# Tuning a minibinder against a NifU family Fe-S cluster assembly protein

The starting design was a 93-residue minibinder modelled with two helices against its target, a SUF system NifU family Fe-S cluster assembly protein from Nitrososphaerota. All structures and binding effects described here came from computational prediction, and none from a bench experiment.

Target sequence: MSEDIYKEIILDHYRNPKNKGRLSDAEISAQDNNPVCGDQLSIDIKLEDDVVSDIKFDGEGCAISQSSASILTEMLMGKTVDELSKFTKDELLEELGTPSLGPARIKCALLSLKVLKIGTYQYLGAKLPSDSDSDSDSDSDSDSDSDN

Starting binder: SRLLARMKIRRLVSDFFRIMRKFKIPKADRKEFIKEARGILKAVMKDLKEAERLAKRLEKRLKRIAKRKGNSEFDKELKEFIKKLREKLKEAQ

Backbone model:
Amino acid sequence: MSEDIYKEIILDHYRNPKNKGRLSDAEISAQDNNPVCGDQLSIDIKLEDDVVSDIKFDGEGCAISQSSASILTEMLMGKTVDELSKFTKDELLEELGTPSLGPARIKCALLSLKVLKIGTYQYLGAKLPSDSDSDSDSDSDSDSDSDN
Amino acid sequence: SRLLARMKIRRLVSDFFRIMRKFKIPKADRKEFIKEARGILKAVMKDLKEAERLAKRLEKRLKRIAKRKGNSEFDKELKEFIKKLREKLKEAQ
Repeated sequence: MSEDIYKEIILDHYRNPKNKGRLSDAEISAQDNNPVCGDQLSIDIKLEDDVVSDIKFDGEGCAISQSSASILTEMLMGKTVDELSKFTKDELLEELGTPSLGPARIKCALLSLKVLKIGTYQYLGAKLPSDSDSDSDSDSDSDSDSDN
Repeated sequence: SRLLARMKIRRLVSDFFRIMRKFKIPKADRKEFIKEARGILKAVMKDLKEAERLAKRLEKRLKRIAKRKGNSEFDKELKEFIKKLREKLKEAQ
């Protein structure tokens, strides 16, 4: 019953992805693959004041990984970067009907979230005052490091 | 079913958000659209009368935005969005 509804949703996203493609000049751009099945996925996100203003995914893979990315990108439109960093796997899996997915398909389904997290945390990390750390010299009294 | 209607409405919302960007609708208006659309999505699963009330409120807001924009192509897209939103809410019955 509800399993057939989830299959219909998944097939619609697989056949008619609204957000498939790439974005040039995206503030977040990340890519990864699932070594189990060889799926590859990229996600590009444009931000306006840290709010998702456009988002696209691309890649090759099974219907589950492609549909998951299509669903995820539609869920994320208009969210803040902070909301992206807090987006949970349970939120995504609920939309895919996880009781009907086996362990291998769950890994396919979560590739999109993995790519999102990679890109989101890279973006957030780049915004910190970087110290790459650090190293410099605020320890101005550690003159001894000059010896290389 | 409510679940199917919610998923179809989410697709409509995502598409219309992109349309609003295409027509350069101000950021503040796009942000309010998403906020109200999320309220509708939540309500579809809990209370269809509330979802219909929130949808009518969103339609009024979008009509005011379209009047300020003054663009006949955007008006056509809005009319189609409103029509489809109403249809998907009926399918939730």

Helix 1 made most of the contacts. Its L3, L4 and M7 lay against the target helix carrying I5 and I9, while its R6 and R10 paired with target E95, and its R11 with target D12 and E74. Further along, binder F17 rested on target S53 and M77, and binder R18 and R21 reached target D54. Helix 2 met target E48, D49 and the M77 to K79 loop.

A script chose the mutations, all in the binder. Each variant was built on and compared with the current lead, meaning the best design up to that point.

## Around target M77 and the neighboring strands

Under S1F, M7K and F17T together, predicted affinity moved sharply downward. The variant could not be placed reliably on the target. Binder S1 had only grazed target I5, but M7 had lain against target I9 and E95, and F17 against target S53 and M77. Losing those hydrophobic side chains was a plausible cause, though no single mutation could be blamed.

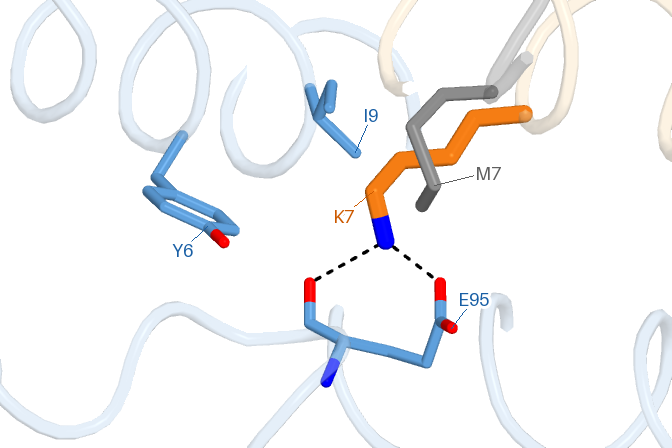
M7K near target Y6, I9 and E95, with the old side chain gray, the new one orange and target residues blue, as in every close-up. Each close-up shows one of several predicted models, with close polar atoms joined by dashes; the text goes by what most predictions agree on, which may be fewer bonds.

With R18H introduced, the modelled affinity fell. The arginine had made a hydrogen bond to target N19 and a salt bridge to target D54, despite the like charge of target K56 nearby. Histidine, shorter and mostly neutral, only brushed target N19, D54 and M77, which probably explained the loss.

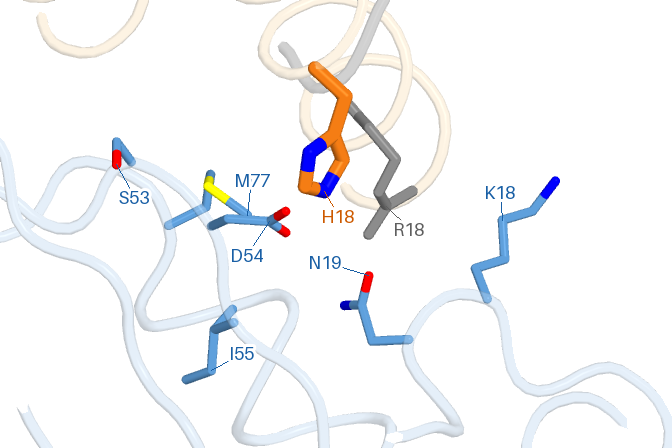
R18H among target K18, N19, S53, D54, I55 and M77.

Put simply, K31R was predicted to make the binder stick more tightly. The lysine had hardly reached target V51. Arginine settled against it, hydrogen-bonded to the backbone of target E48 and formed a salt bridge with target D49. Its broad guanidinium group, rich in hydrogen bond donors, seemed to suit this acidic edge. This variant became the current lead.

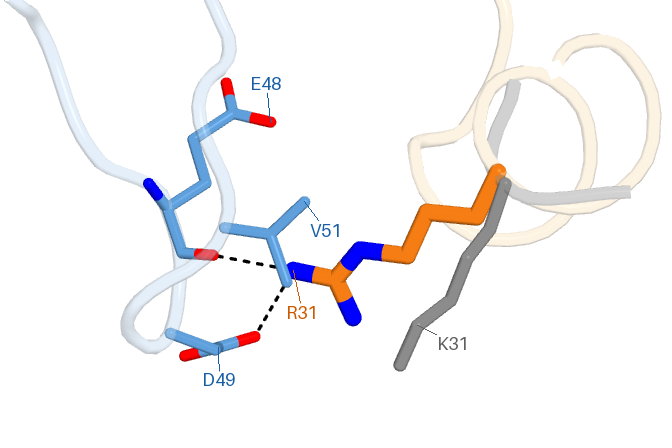
K31R beside target E48, D49 and V51.

Under R18H, now on the lead carrying R31, computed affinity again moved downward. The histidine kept the hydrogen bond to target N19 this time, and contacts appeared elsewhere, including a salt bridge from binder R38 to target E83. The bridge to target D54 was missing in both histidine variants, making it the likelier reason arginine did better.

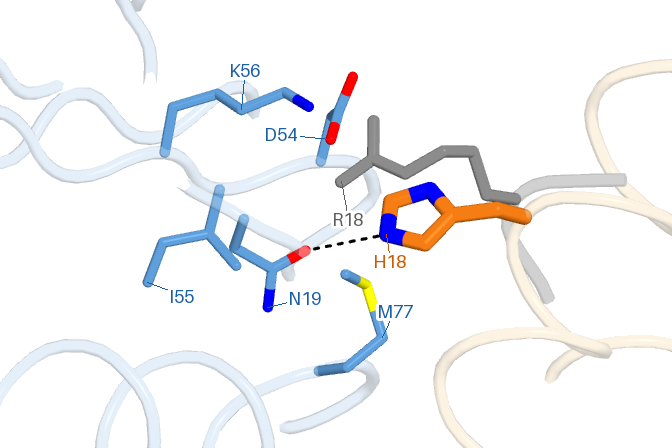
R18H with target N19, D54, I55, K56 and M77.

## The target's first helix and E74

With R11H, K27I and R31K introduced, predicted affinity rose. Binder H11 replaced the arginine's salt bridges to target D12 and E74 with hydrogen bonds, and nestled against target H13 and K18. Binder I27 traded a salt bridge to target D49 for close contact with target E48, V51 and S53, while K31 made only glancing contacts.

Binder L3, M7 and F17 also picked up contacts. Since the variant undid the helpful K31R, the gain probably came from H11, I27 or both. All three mutations went into the current lead.

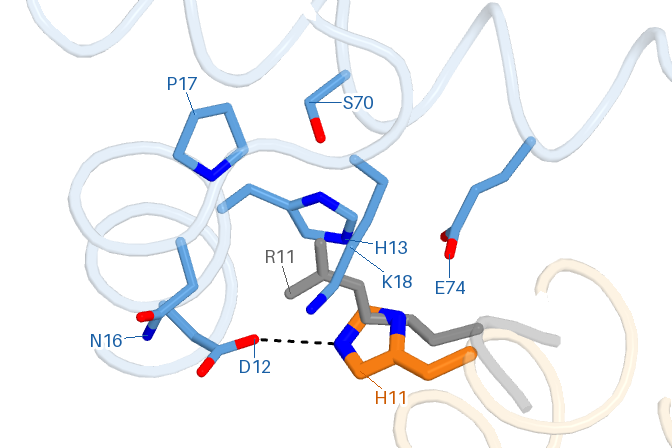
R11H surrounded by target D12, H13, N16, P17, K18, S70 and E74.

L4N was predicted to make the binder stick far less tightly. Leucine had covered target I5 and E8, whereas asparagine found no lasting partner. Binder L3 also lost target I9, and binder H11 its hydrogen bond to target D12. A polar amide apparently could not hold this end of the helix against a largely hydrophobic patch.

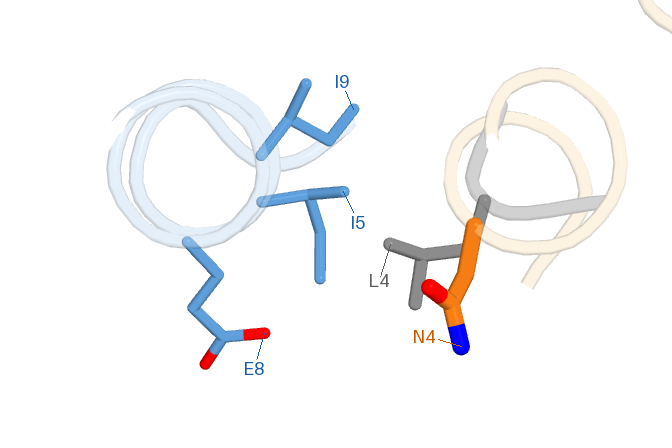
L4N facing target I5, E8 and I9.

Under H11N, R21H and I27H, modelled affinity dropped steeply. Binder N11 still hydrogen-bonded to target E74 but let go of target D12 and H13. Binder H21 exchanged the salt bridge with target D54 for a hydrogen bond to target E48, and H27 merely skimmed the strands that isoleucine had covered. Any of these losses could have contributed.

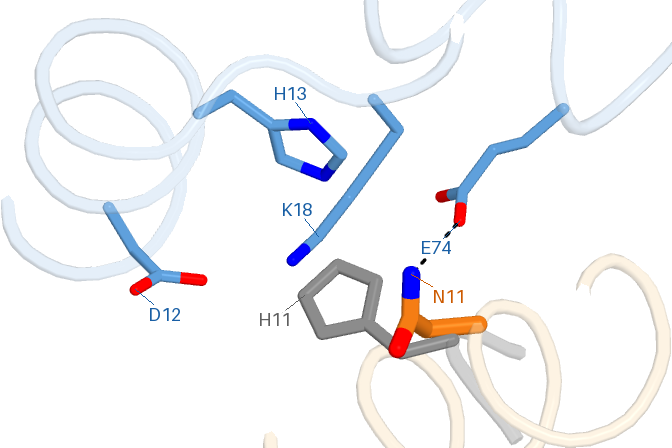
H11N near target D12, H13, K18 and E74.

With H11K alone, the expected affinity fell a long way. Lysine might look ideal between target D12 and E74, yet it made only faint contact with the latter, and binder M7 lost target D12 too. Arginine had engaged both acids, so positive charge was unlikely to be the problem. The site seemed to prefer a flat group able to hydrogen-bond in different directions.

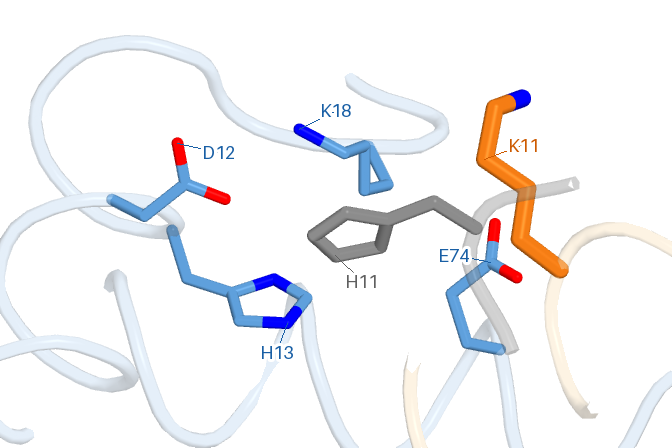
H11K with target D12, H13, K18 and E74.

## Helix 1, from target D54 to E95

F17R left the binder sticking much less tightly in the prediction. No dependable binding arrangement emerged. Phenylalanine had lain across target S53, M77 and G78, a largely uncharged surface that would probably offer little in return for burying a charge. The earlier variant containing F17T was consistent with a need for hydrophobic bulk here.

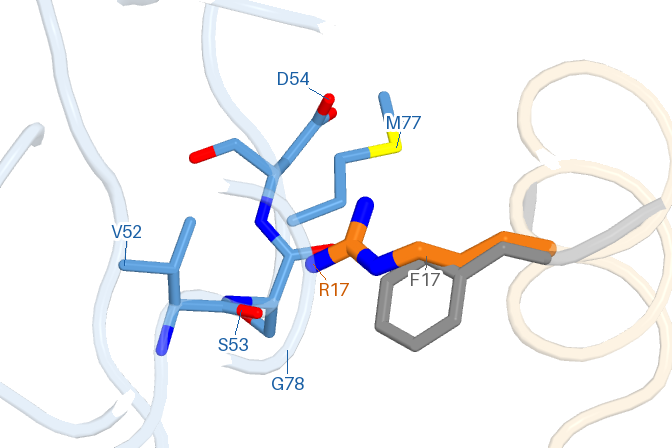
F17R laid onto the earlier design's pose, with target V52, S53, D54, M77 and G78.

Under S1T, R18Y and R21Y, predicted affinity moved far downward. Binder T1 gained contact with target I5, Y18 leaned on target D54 and M77, and Y21 on target E48 and S53. However, the salt bridges to target D54 vanished, as did the hydrogen bond to target N19, and helix 2 lost contacts with the target loop. Aromatic contact seemed a poor substitute for charge pairing, though the mutations were not separated.

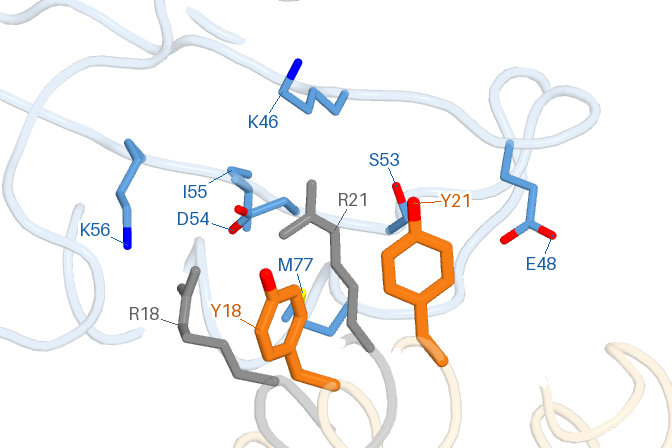
R18Y and R21Y over target K46, E48, S53, D54, I55, K56 and M77.

With R6L introduced, computed affinity fell sharply. The arginine's salt bridge to target E95 disappeared, and leucine made no consistent contact in its place. Binder R38 also came away from target K79. This single mutation suggested that position 6 needed to reach and pair with the glutamate.

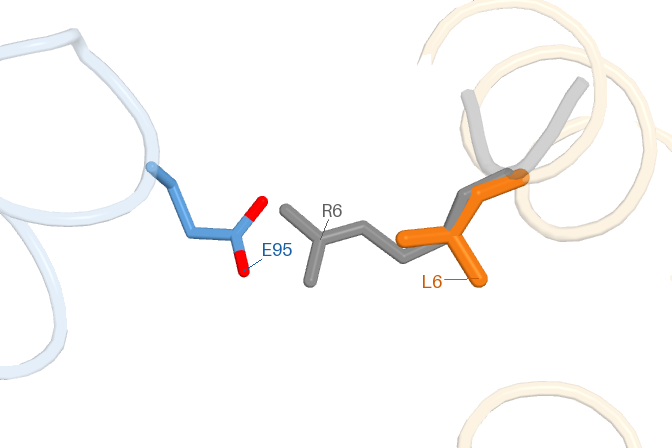
R6L opposite target E95.

The combination of R6Y, K31Q and R38K was predicted to loosen binding greatly. Binder Y6 touched and hydrogen-bonded to target E95, but without a charge. Binder Q31 gained contact with target V51 and a hydrogen bond to the backbone of target G78. Binder K38 lost the arginine's hydrogen bonds to the backbone of target M75 and M77, while staying near the positive target K79. Positions 6 and 38 were thus the likelier culprits, and new salt bridges from binder R10 and D15 did not compensate.

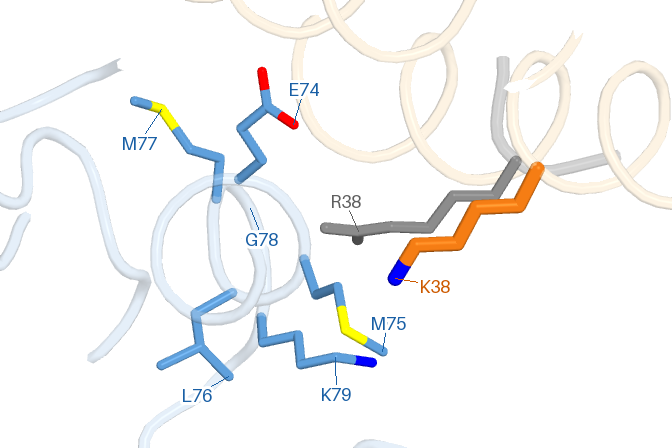
R38K beside the target stretch from E74 to K79.

## Helix 2 and the target's G78 loop

Under I34D, modelled affinity moved downward. Aspartate still rested on target G78, as isoleucine had. The larger change was at binder R38, which left the backbone of target M75 and M77 and paired with target E83. A carboxylate one helical turn away may have drawn the arginine out of position, besides being a poor match for the loop's carbonyl oxygens.

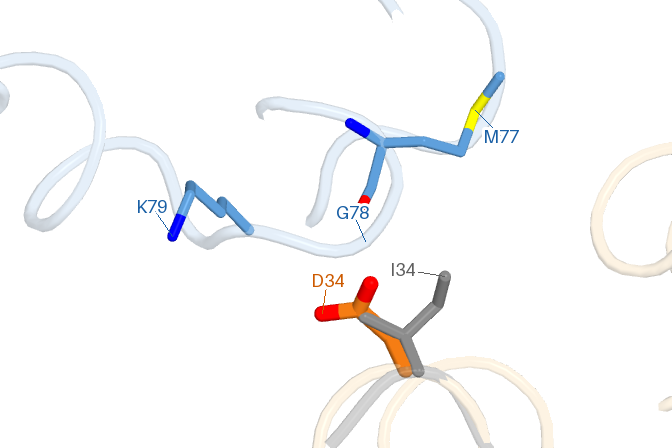
I34D against target M77, G78 and K79.

With R6K and K31R introduced, predicted affinity rose. Binder K6 preserved the salt bridge to target E95. Binder R31 turned a marginal position into an engaged one, touching target V51, hydrogen-bonding to the backbone of target G78 and pairing with target E83. Its polar partners differed from before, but K31R had already helped alone, making it the probable source of the gain. Both mutations joined the current lead.

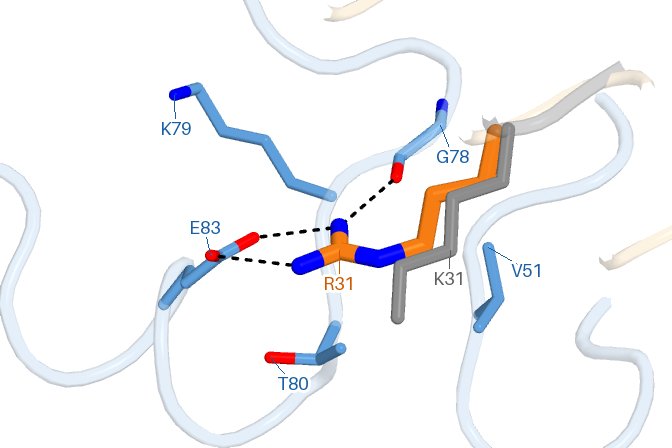
K31R among target V51, G78, K79, T80 and E83.

K6A with R38E was expected to make the binder stick far less tightly. The model gave no trustworthy complex. Alanine could not replace the lysine's bridge to target E95, and glutamate could not donate the hydrogen bonds that binder R38 had made to the backbone of target E74, M75 and M77. Any attraction to target K79 was apparently insufficient, though the share of each mutation remained unknown.

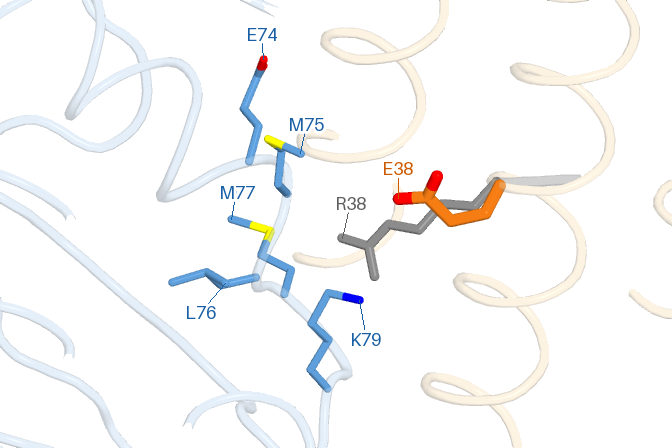
R38E laid onto the earlier design's pose, with target E74, M75, L76, M77 and K79.

## Helix 1 along target E74 and M75

Under M7H, R10Y and I27N, computed affinity dropped heavily. Binder H7 kept target I9, lost target D12 and hydrogen-bonded to target E95. Binder Y10 lay on target M75, giving up the arginine's contact with target E74 and its salt bridge to target E95. Binder N27 swapped broad contact with the strands for a hydrogen bond to the backbone of target E48. The new hydrogen bonds seemed not to repay the lost charge pairing and surface contact.

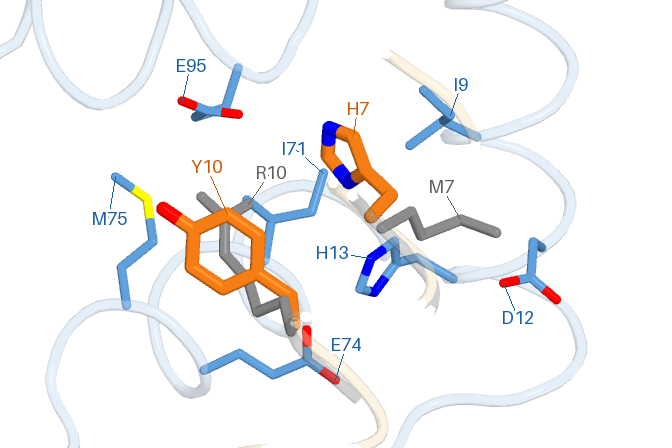
M7H and R10Y with target I9, D12, H13, I71, E74, M75 and E95.

With S14V introduced, the predicted affinity rose. Valine touched target E74 and M77, just as serine had, and binder R21 gained a salt bridge to target E48. The unchanged partners at position 14 did not explain the result, but a larger nonpolar group may have filled the space beside the methionine better. This variant became the current lead.

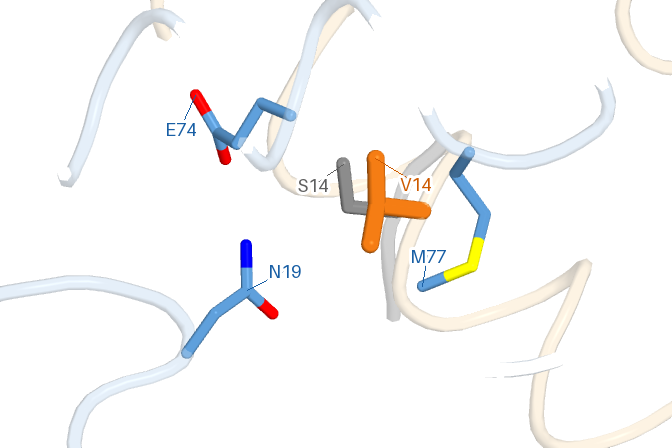
S14V near target N19, E74 and M77.

## The whole interface

That last lead was the best design overall, differing from the start by R6K, R11H, S14V, K27I and K31R. It was predicted to bind far better than the starting design, with a confidently modelled interface.

Final binder: SRLLAKMKIRHLVVDFFRIMRKFKIPIADRREFIKEARGILKAVMKDLKEAERLAKRLEKRLKRIAKRKGNSEFDKELKEFIKKLREKLKEAQ

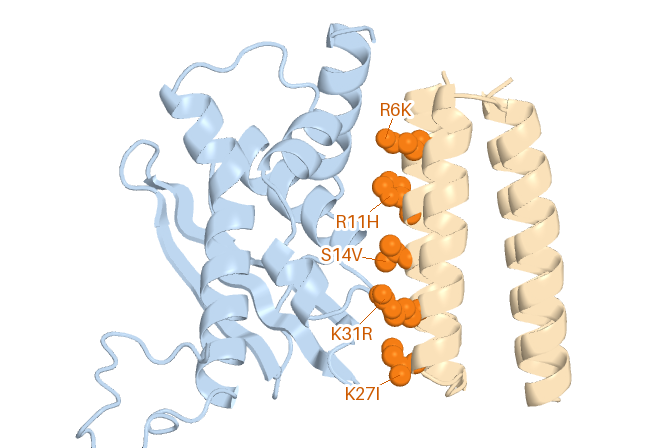
The final complex, with the target pale blue, the binder pale orange and side chains that differ from the start shown as orange spheres.

## What this target wants

The predictions favored hydrophobic contacts flanked by positive charges. On the binder, that meant leucine at position 4 against target I5, phenylalanine at 17 and valine at 14 around target M77, and isoleucine at 34 over target G78. Binder L3, M7 and I27 extended that surface, though none was tested alone.

For the target's acids, the predictions favored lysine or arginine at binder position 6 facing E95, arginine at 18 facing D54, and arginine at 31 within reach of D49 or E83. Binder H11 beside target E74, the salt bridges from binder R10 and R21, and the backbone hydrogen bonds from binder R38 also looked worth keeping, though their support came mostly from combined mutations.

The models argued against polar or charged replacements at binder positions 4, 17 and 34, and against removing the charge at 6 or 18. Nor was lysine a safe stand-in at 11 or 31, where side-chain shape appeared to matter beyond charge.